Fitting a nanobody to a response regulatory domain from Niabella

How does a binder grip a surface where acidic, greasy and basic side chains lie close together? Covering the greasy parts also strips water from their polar neighbors, which then need new partners. That was the problem posed by our target, a response regulatory domain-containing protein from Niabella.

The target sequence was: MKKDVLIIEDDNDTGYLVAYVLKGAHYEVRRGASASDLEFELSAKLPDVILLDIMLPDGNGIDLCRKIKKSKLTSHIPVIIMSAHQSGNLEAARADGFINKTFRIMEVIASVKRVC

The starting nanobody was: QVQLVESGGGSVQAGGSLRLSCAASGTTDDILALGWFRQAPGKEREGVAALRTLTGSTYYADSVKGRFTVSLDNAKNTVYLQMNSLKPEDTALYYCAALVRYVTDLSDPSLYDYWGQGTQVTVSA

Modelled complex:
């Protein structure tokens, strides 16, 4: 069956493109725009992978990734952080992958395949 | 490989209008954004207007908002810049540019992958 990808990104252009690319690669895709949306979608159905923006209107993706990884219910879910900067200081997130927001389409697909 | 050819430049009096065209050819399915930039003598190249091909989202520099409109004809792979209420300060060499990568800042010329040769716009007082 198709893998389910949850995208948490408040910028519609970014979210639309990433969803478009992953749907074309035969993933099921759900989108949210906030930390609150992340909580709602996780309570509804656990995804196979989460793509999570650092900068959200009501939270920080690094903190949310840590929370996901500490919970027994969600710690198994791969989390890919999406970042506008290649700062290199994202070690505290314990994320399973990273996507720079300056990307080619195939990089998104490759990142998801590597963790699923 | 994308090739971009601008047209429609020329001379006009202040208050007038011009429409620039940029025809894209080559691997145009890879284009994620098309933008217009300008460079006046002695100044840095600056972003004027841009359009994302999938969502239709637009960017406009503050100096041109309400006067300039960017649009795309997908069937012709041609982006347009309608320039109304032109001012002498709009005098510049105008360039078309394309992105084949996703970037968040459409105004930054250093991020664009392909460029046209430019078309001159001259606005006299």
């Amino acid at each position: 069956m198709k893998k389910d990808v949850l995208i948490i990104e408040d910028d519609n252009d970014t979210g639309y493109l990433v969803a478009y690319v992953l749907k074309g690669a035969h993933y099921e895709v759900r989108r949210g725009a906030s930390a609150s949306d992340l909580e709602f979608e996780l309570s509804a159905k656990l995804p196979d992978v989460i793509l999570l923006d650092i900068m959200l209107p009501d939270g920080n993706g690094i903190d949310l990734c840590r929370k996901i990884k500490k919970s027994k219910l969600t710690s198994h879910i791969p989390v890919i952080i999406m970042s506008a900067h290649q700062s290199g200081n994202l070690e505290a997130a314990r994320a399973d992958g990273f996507i720079n927001k300056t990307f080619r389409i195939m990089e998104v697909i490759a990142s998801v395949k590597r963790v699923c | 490989q994308v090739q971009l050819v601008e047209s429609g430049g020329g001379s006009v009096q202040a208050g007038g209008s011009l429409r620039l065209s940029c025809a894209a050819s080559g691997t145009t399915d890879d284009i994620l954004a098309l933008g217009w930039f300008r460079q006046a003598p002695g100044k840095e190249r600056e972003g004027v207007a841009a359009l994302r091909t999938l969502t239709g989202s637009t960017y406009y520099a503050d100096s041109v908002k309400g006067r300039f409109t960017v649009s795309l004809d997908n069937a012709k792979n041609t982006v347009y810049l309608q320039m109304n209420s032109l001012k002498p300060e709009d005098t510049a060499l105008y360039y078309c540019a394309a992105l084949v990568r996703y970037v968040t800042d459409l105004s930054d010329p250093s991020l664009y992958d392909y460029w046209g040769q430019g078309t001159q716009v001259t606005v006299s007082a």

Every structure and change in binding here came from computation, and none was measured. Numbering is sequential along each chain and follows no antibody scheme. Each variant was made from the best design so far, which I'll call the parent.

Let's begin with Y102F, in the binder's CDR3 loop. The tyrosine hydrogen-bonded to target D11 and T14, lay against D13, T14, L17 and F103, and paired its backbone with that of F103. The prediction flagged Y102F as probably far looser than the parent. No reliable binding arrangement emerged. Since phenylalanine lacks only the hydroxyl, that group's hydrogen bonds were likely important.

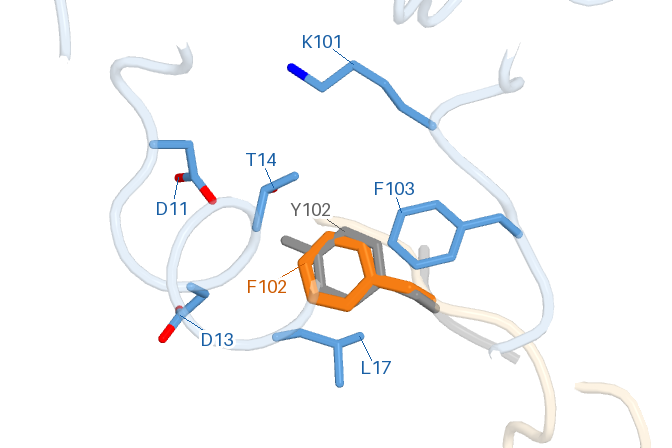
Y102F, with the old side chain gray, the new one orange, and target residues including D11, T14 and F103 blue. Throughout, dashed lines are the polar contacts of just the one model drawn; the text follows the consensus of the predictions, so the two can differ.

Y102M exchanged the same tyrosine, with its contacts to target L17 and F103, for a flexible, nonpolar chain. With Y102M, the binder's predicted hold loosened sharply. Its placement became uncertain, perhaps because methionine supplies neither a flat ring nor a hydroxyl.

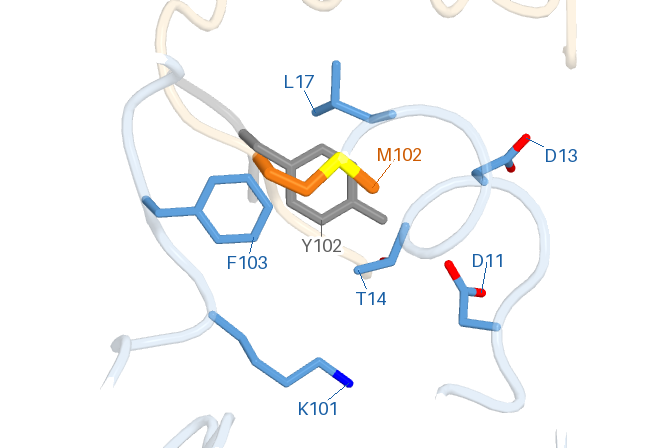
Y102M beside target D11, T14, L17 and F103.

Next door in CDR3, R101K replaced an arginine that rested against target R104. Against the target, the R101K form was predicted to perform better than the parent. The lysine touched target T102 as well as R104, and binder L54 gained a contact with target Y16. Lysine keeps the positive charge in a smaller tip, which may have let the loops settle more comfortably. This variant became the parent.

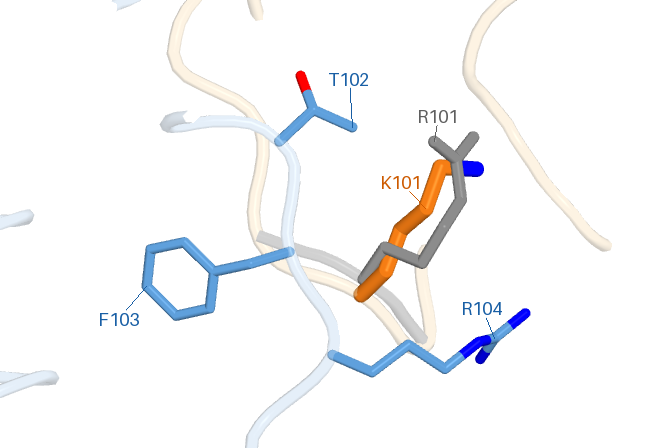
R101K beside target T102, F103 and R104.

On that background, Y102H put a smaller, polar ring where tyrosine had bonded to target D11 and T14. It was flagged as likely to bind much more loosely than the parent. The complex could not be modelled with confidence. Histidine can form hydrogen bonds, but probably could not reach the same partners.

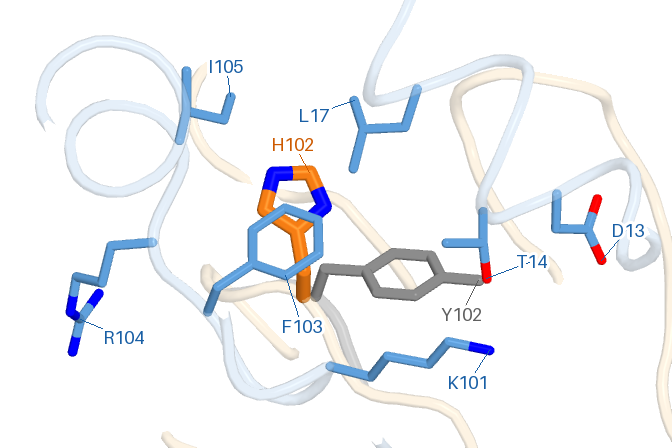
Y102H overlaid on the parent's pose, near target T14, L17 and F103.

In CDR2, S57R replaced a small serine that hydrogen-bonded to target D13. With this substitution, the computed grip weakened greatly. There was no trustworthy structure to inspect. An arginine beside an aspartate sounds attractive, but this position may have lacked room for it.

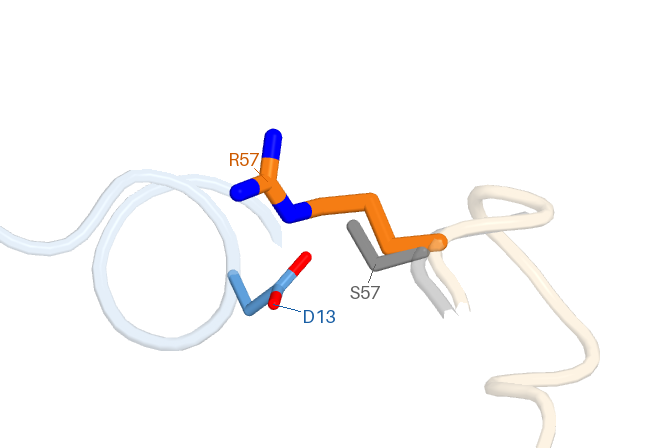
S57R overlaid on the parent's pose, near target D13.

Also in CDR2, T55H changed a threonine that hydrogen-bonded to target D13 and leaned on both D13 and Y16. The T55H form was predicted to perform far worse than the parent. Yet histidine kept the hydrogen bond and touched the same residues, so the contacts did not explain the loss.

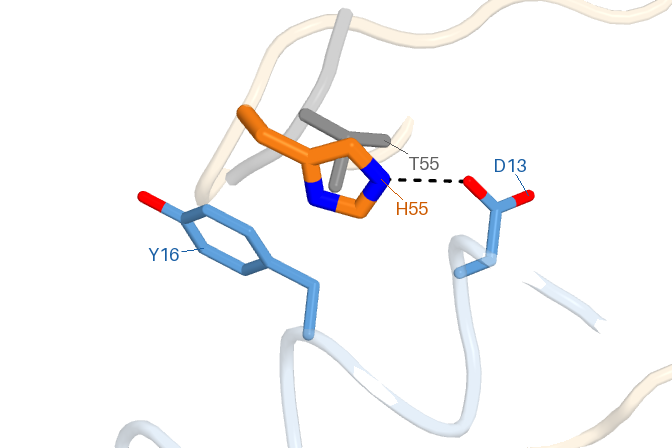
T55H beside target D13 and Y16.

Back in CDR3, Y102T offered a short, hydroxyl-bearing side chain in place of the tyrosine lying along target T14 and L17. The prediction marked it as much looser than the parent. No dependable fit was found. A hydroxyl so near the backbone presumably could not stand in for one at the far end of a ring.

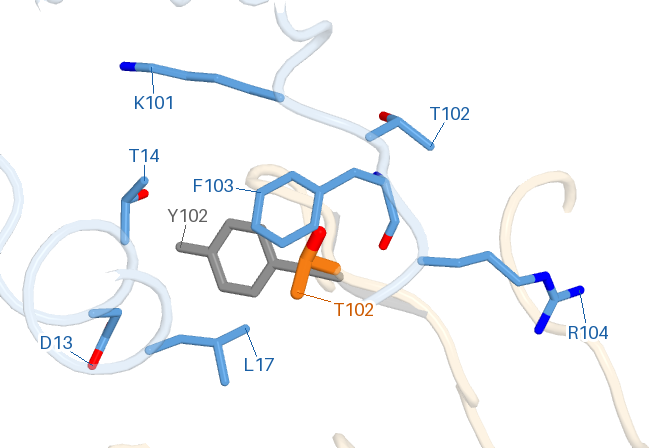
Y102T overlaid on the parent's pose, near target T14, L17 and F103.

T55L put a pure hydrocarbon where the binder's threonine met target D13 and Y16. With T55L, the modelled hold slackened severely, and the docking was left in doubt. Leucine's side chain cannot hydrogen-bond to the aspartate, which may have contributed, although histidine had shown that such a bond was not enough.

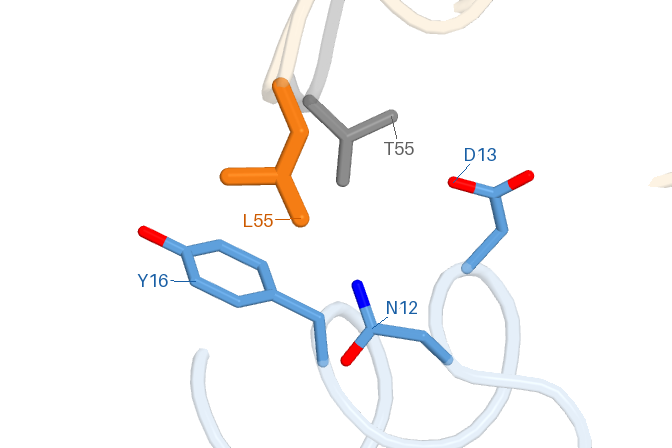
T55L overlaid on the parent's pose, near target N12, D13 and Y16.

Toward the end of CDR3, D113Y replaced an aspartate that only grazed target R104. This form was expected to fare far worse than the parent, and it had no well-defined placement. So slight a contact explained little, though the negative charge may have attracted that arginine or helped shape the binder's own loop.

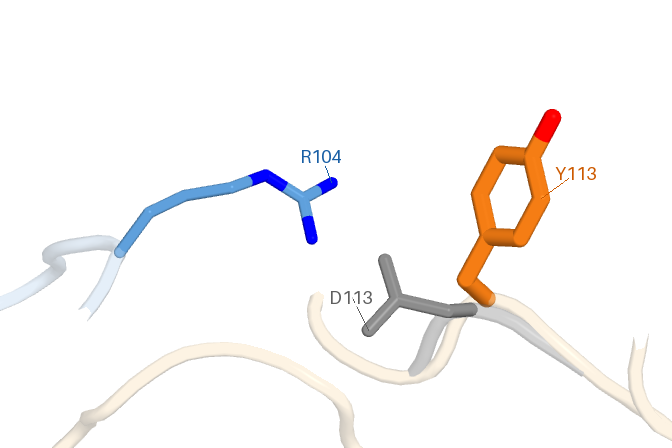
D113Y overlaid on the parent's pose, near target R104.

T104D introduced an acid into CDR3, where the binder's threonine sat against target K101. It was flagged as probably far weaker than the parent. No convincing complex emerged to show a salt bridge. Perhaps the lysine could not repay the cost of pulling a carboxylate out of water.

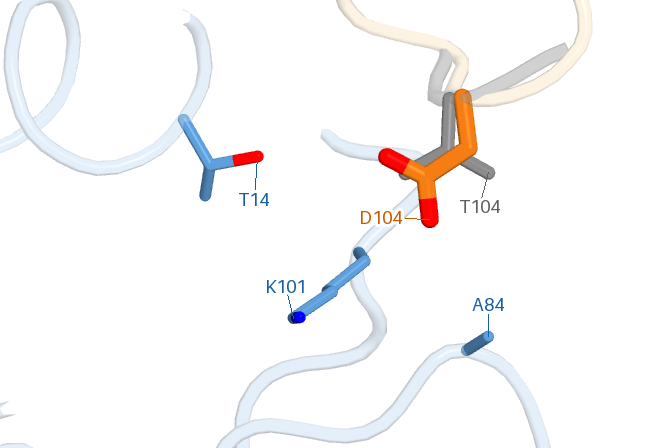
T104D overlaid on the parent's pose, near target T14, A84 and K101.

Y102S put a small, unbranched alcohol in place of the tyrosine that reached target D11 and T14. With serine there, the predicted hold fell away steeply. The binding geometry was unresolved, and as with threonine, the likely trouble was lost reach and lost ring surface.

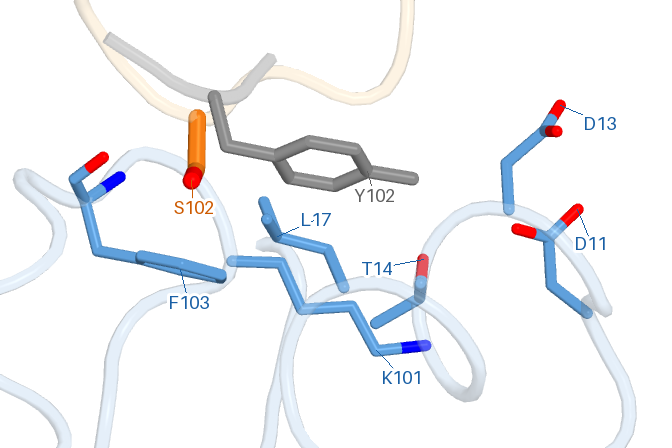
Y102S overlaid on the parent's pose, near target D11, T14 and L17.

Over in CDR1, L32M changed a leucine that lightly brushed target L17 and I105. Against the target, this form was computed to do much worse than the parent. It could not be placed reliably. Those faint contacts hardly accounted for the loss, so the branched leucine may also have supported the binder's loops.

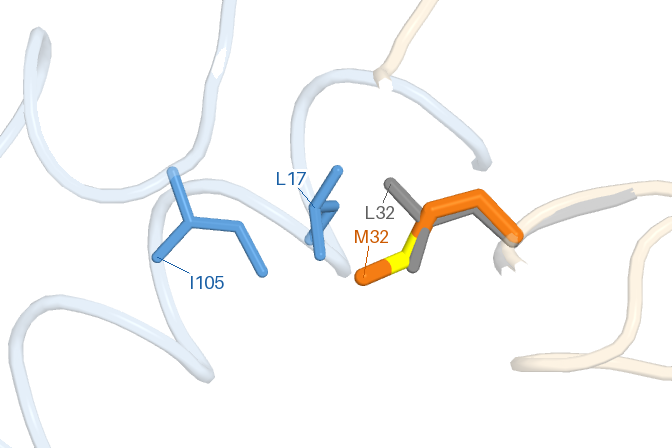
L32M overlaid on the parent's pose, near target L17 and I105.

Y102A cut the CDR3 tyrosine, which covered target D13, T14, L17 and F103, down to a methyl group. It came out as probably far looser than the parent, with no settled arrangement. Alanine could in principle keep the backbone bond to target F103, so that bond alone seemed insufficient.

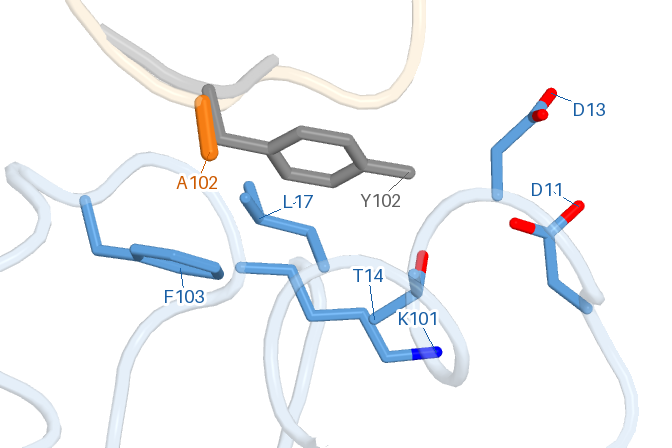
Y102A overlaid on the parent's pose, near target D13, T14, L17 and F103.

Y102I set a branched, greasy side chain where the ring had met target L17 and F103. With isoleucine, the expected hold loosened greatly. Its contacts were too uncertain to read, but hydrophobic bulk apparently could not replace the tyrosine's shape and polar tip.

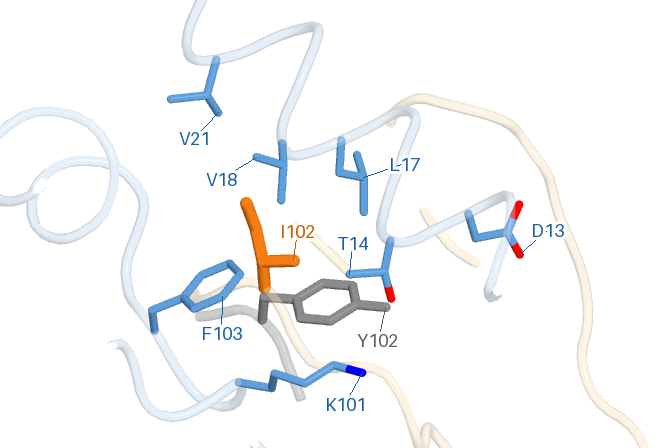
Y102I beside target T14, L17, V18, V21 and F103.

L32K brought a positive charge to the CDR1 position that skimmed target L17 and I105. The L32K form was predicted to perform far below the parent, and no credible docking resulted. A charge suits those nonpolar neighbors poorly, but neutral methionine had also lost, so the leucine's shape may have mattered most.

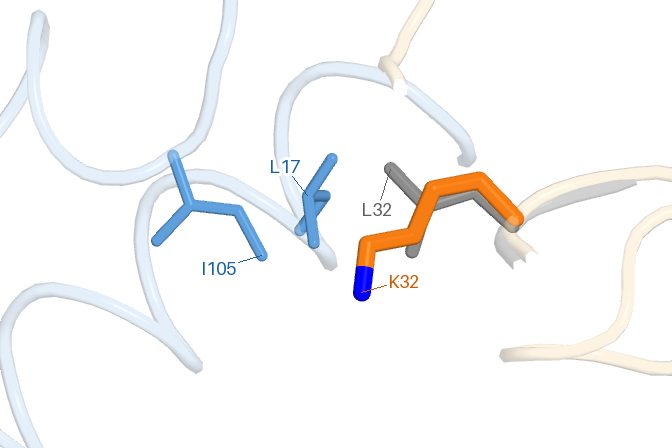
L32K overlaid on the parent's pose, near target L17 and I105.

T55R placed a long, basic side chain in CDR2, where threonine had hydrogen-bonded to target D13 and touched Y16. The prediction flagged it as probably tighter than the parent. The arginine formed a salt bridge with target D13 and lay against N12 and Y16. Elsewhere, binder L54 lost its contact with target Y16, and binder K101 lost its contact with target R104. The charge pairing and longer reach, which neither histidine nor leucine had offered, plausibly outweighed those losses. The substitution was kept.

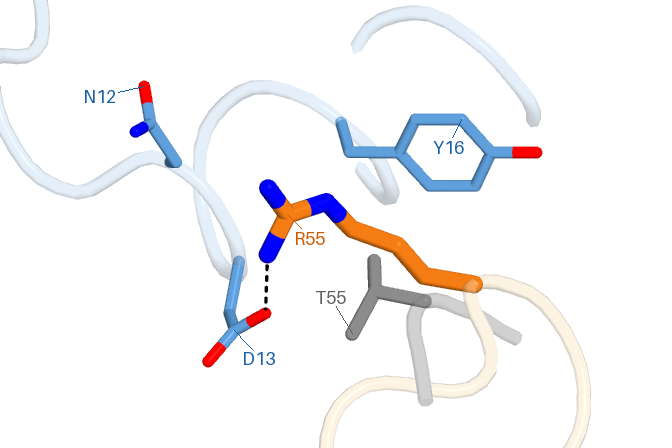
T55R beside target N12, D13 and Y16.

The best design overall was therefore T55R/R101K. It was predicted to bind far better than the starting nanobody, with moderate confidence in the modelled interface.

Its sequence was: QVQLVESGGGSVQAGGSLRLSCAASGTTDDILALGWFRQAPGKEREGVAALRTLRGSTYYADSVKGRFTVSLDNAKNTVYLQMNSLKPEDTALYYCAALVKYVTDLSDPSLYDYWGQGTQVTVSA

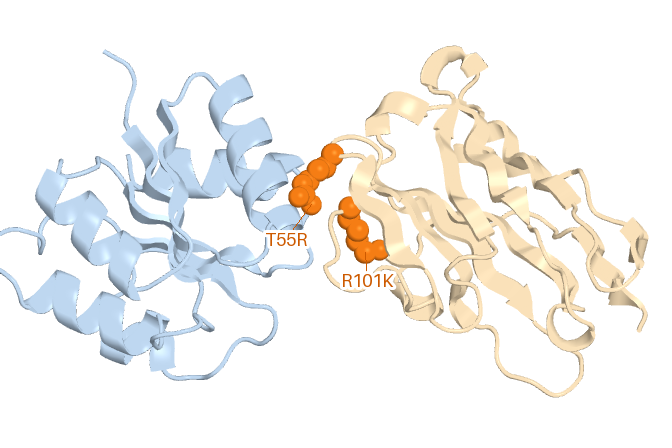
The whole final complex, with the target pale blue, the binder pale orange, and the T55R/R101K side chains as orange spheres.

So what did this target want from a binder? The predictions favored a tyrosine at binder position 102, with its ring against target D13, T14, L17 and F103, hydrogen bonds to T14, and a backbone pairing with F103. Its earlier bond to target D11 was absent from the final model. Every replacement tried lost heavily, even phenylalanine.

They also favored surrounding target D13 with CDR2 partners: salt bridges from binder R52 and R55, and a hydrogen bond from the small S57. Binder L54 covered target Y20, and the backbone of binder V100 bonded to target R104, though R52, L54 and V100 were never varied. Lysine was preferred to arginine at binder position 101, beside target T102.

The predictions supported keeping binder L32 near target I105, binder T104 against target K101, and the binder's aspartate at 113. They argued against histidine or leucine at 55, methionine or lysine at 32, and adding a charge simply because its opposite lay nearby, as in S57R and T104D. Arginine helped at 55 and hurt at 57, although both positions faced the same aspartate, so a complementary charge appeared to pay only where the side chain also fitted.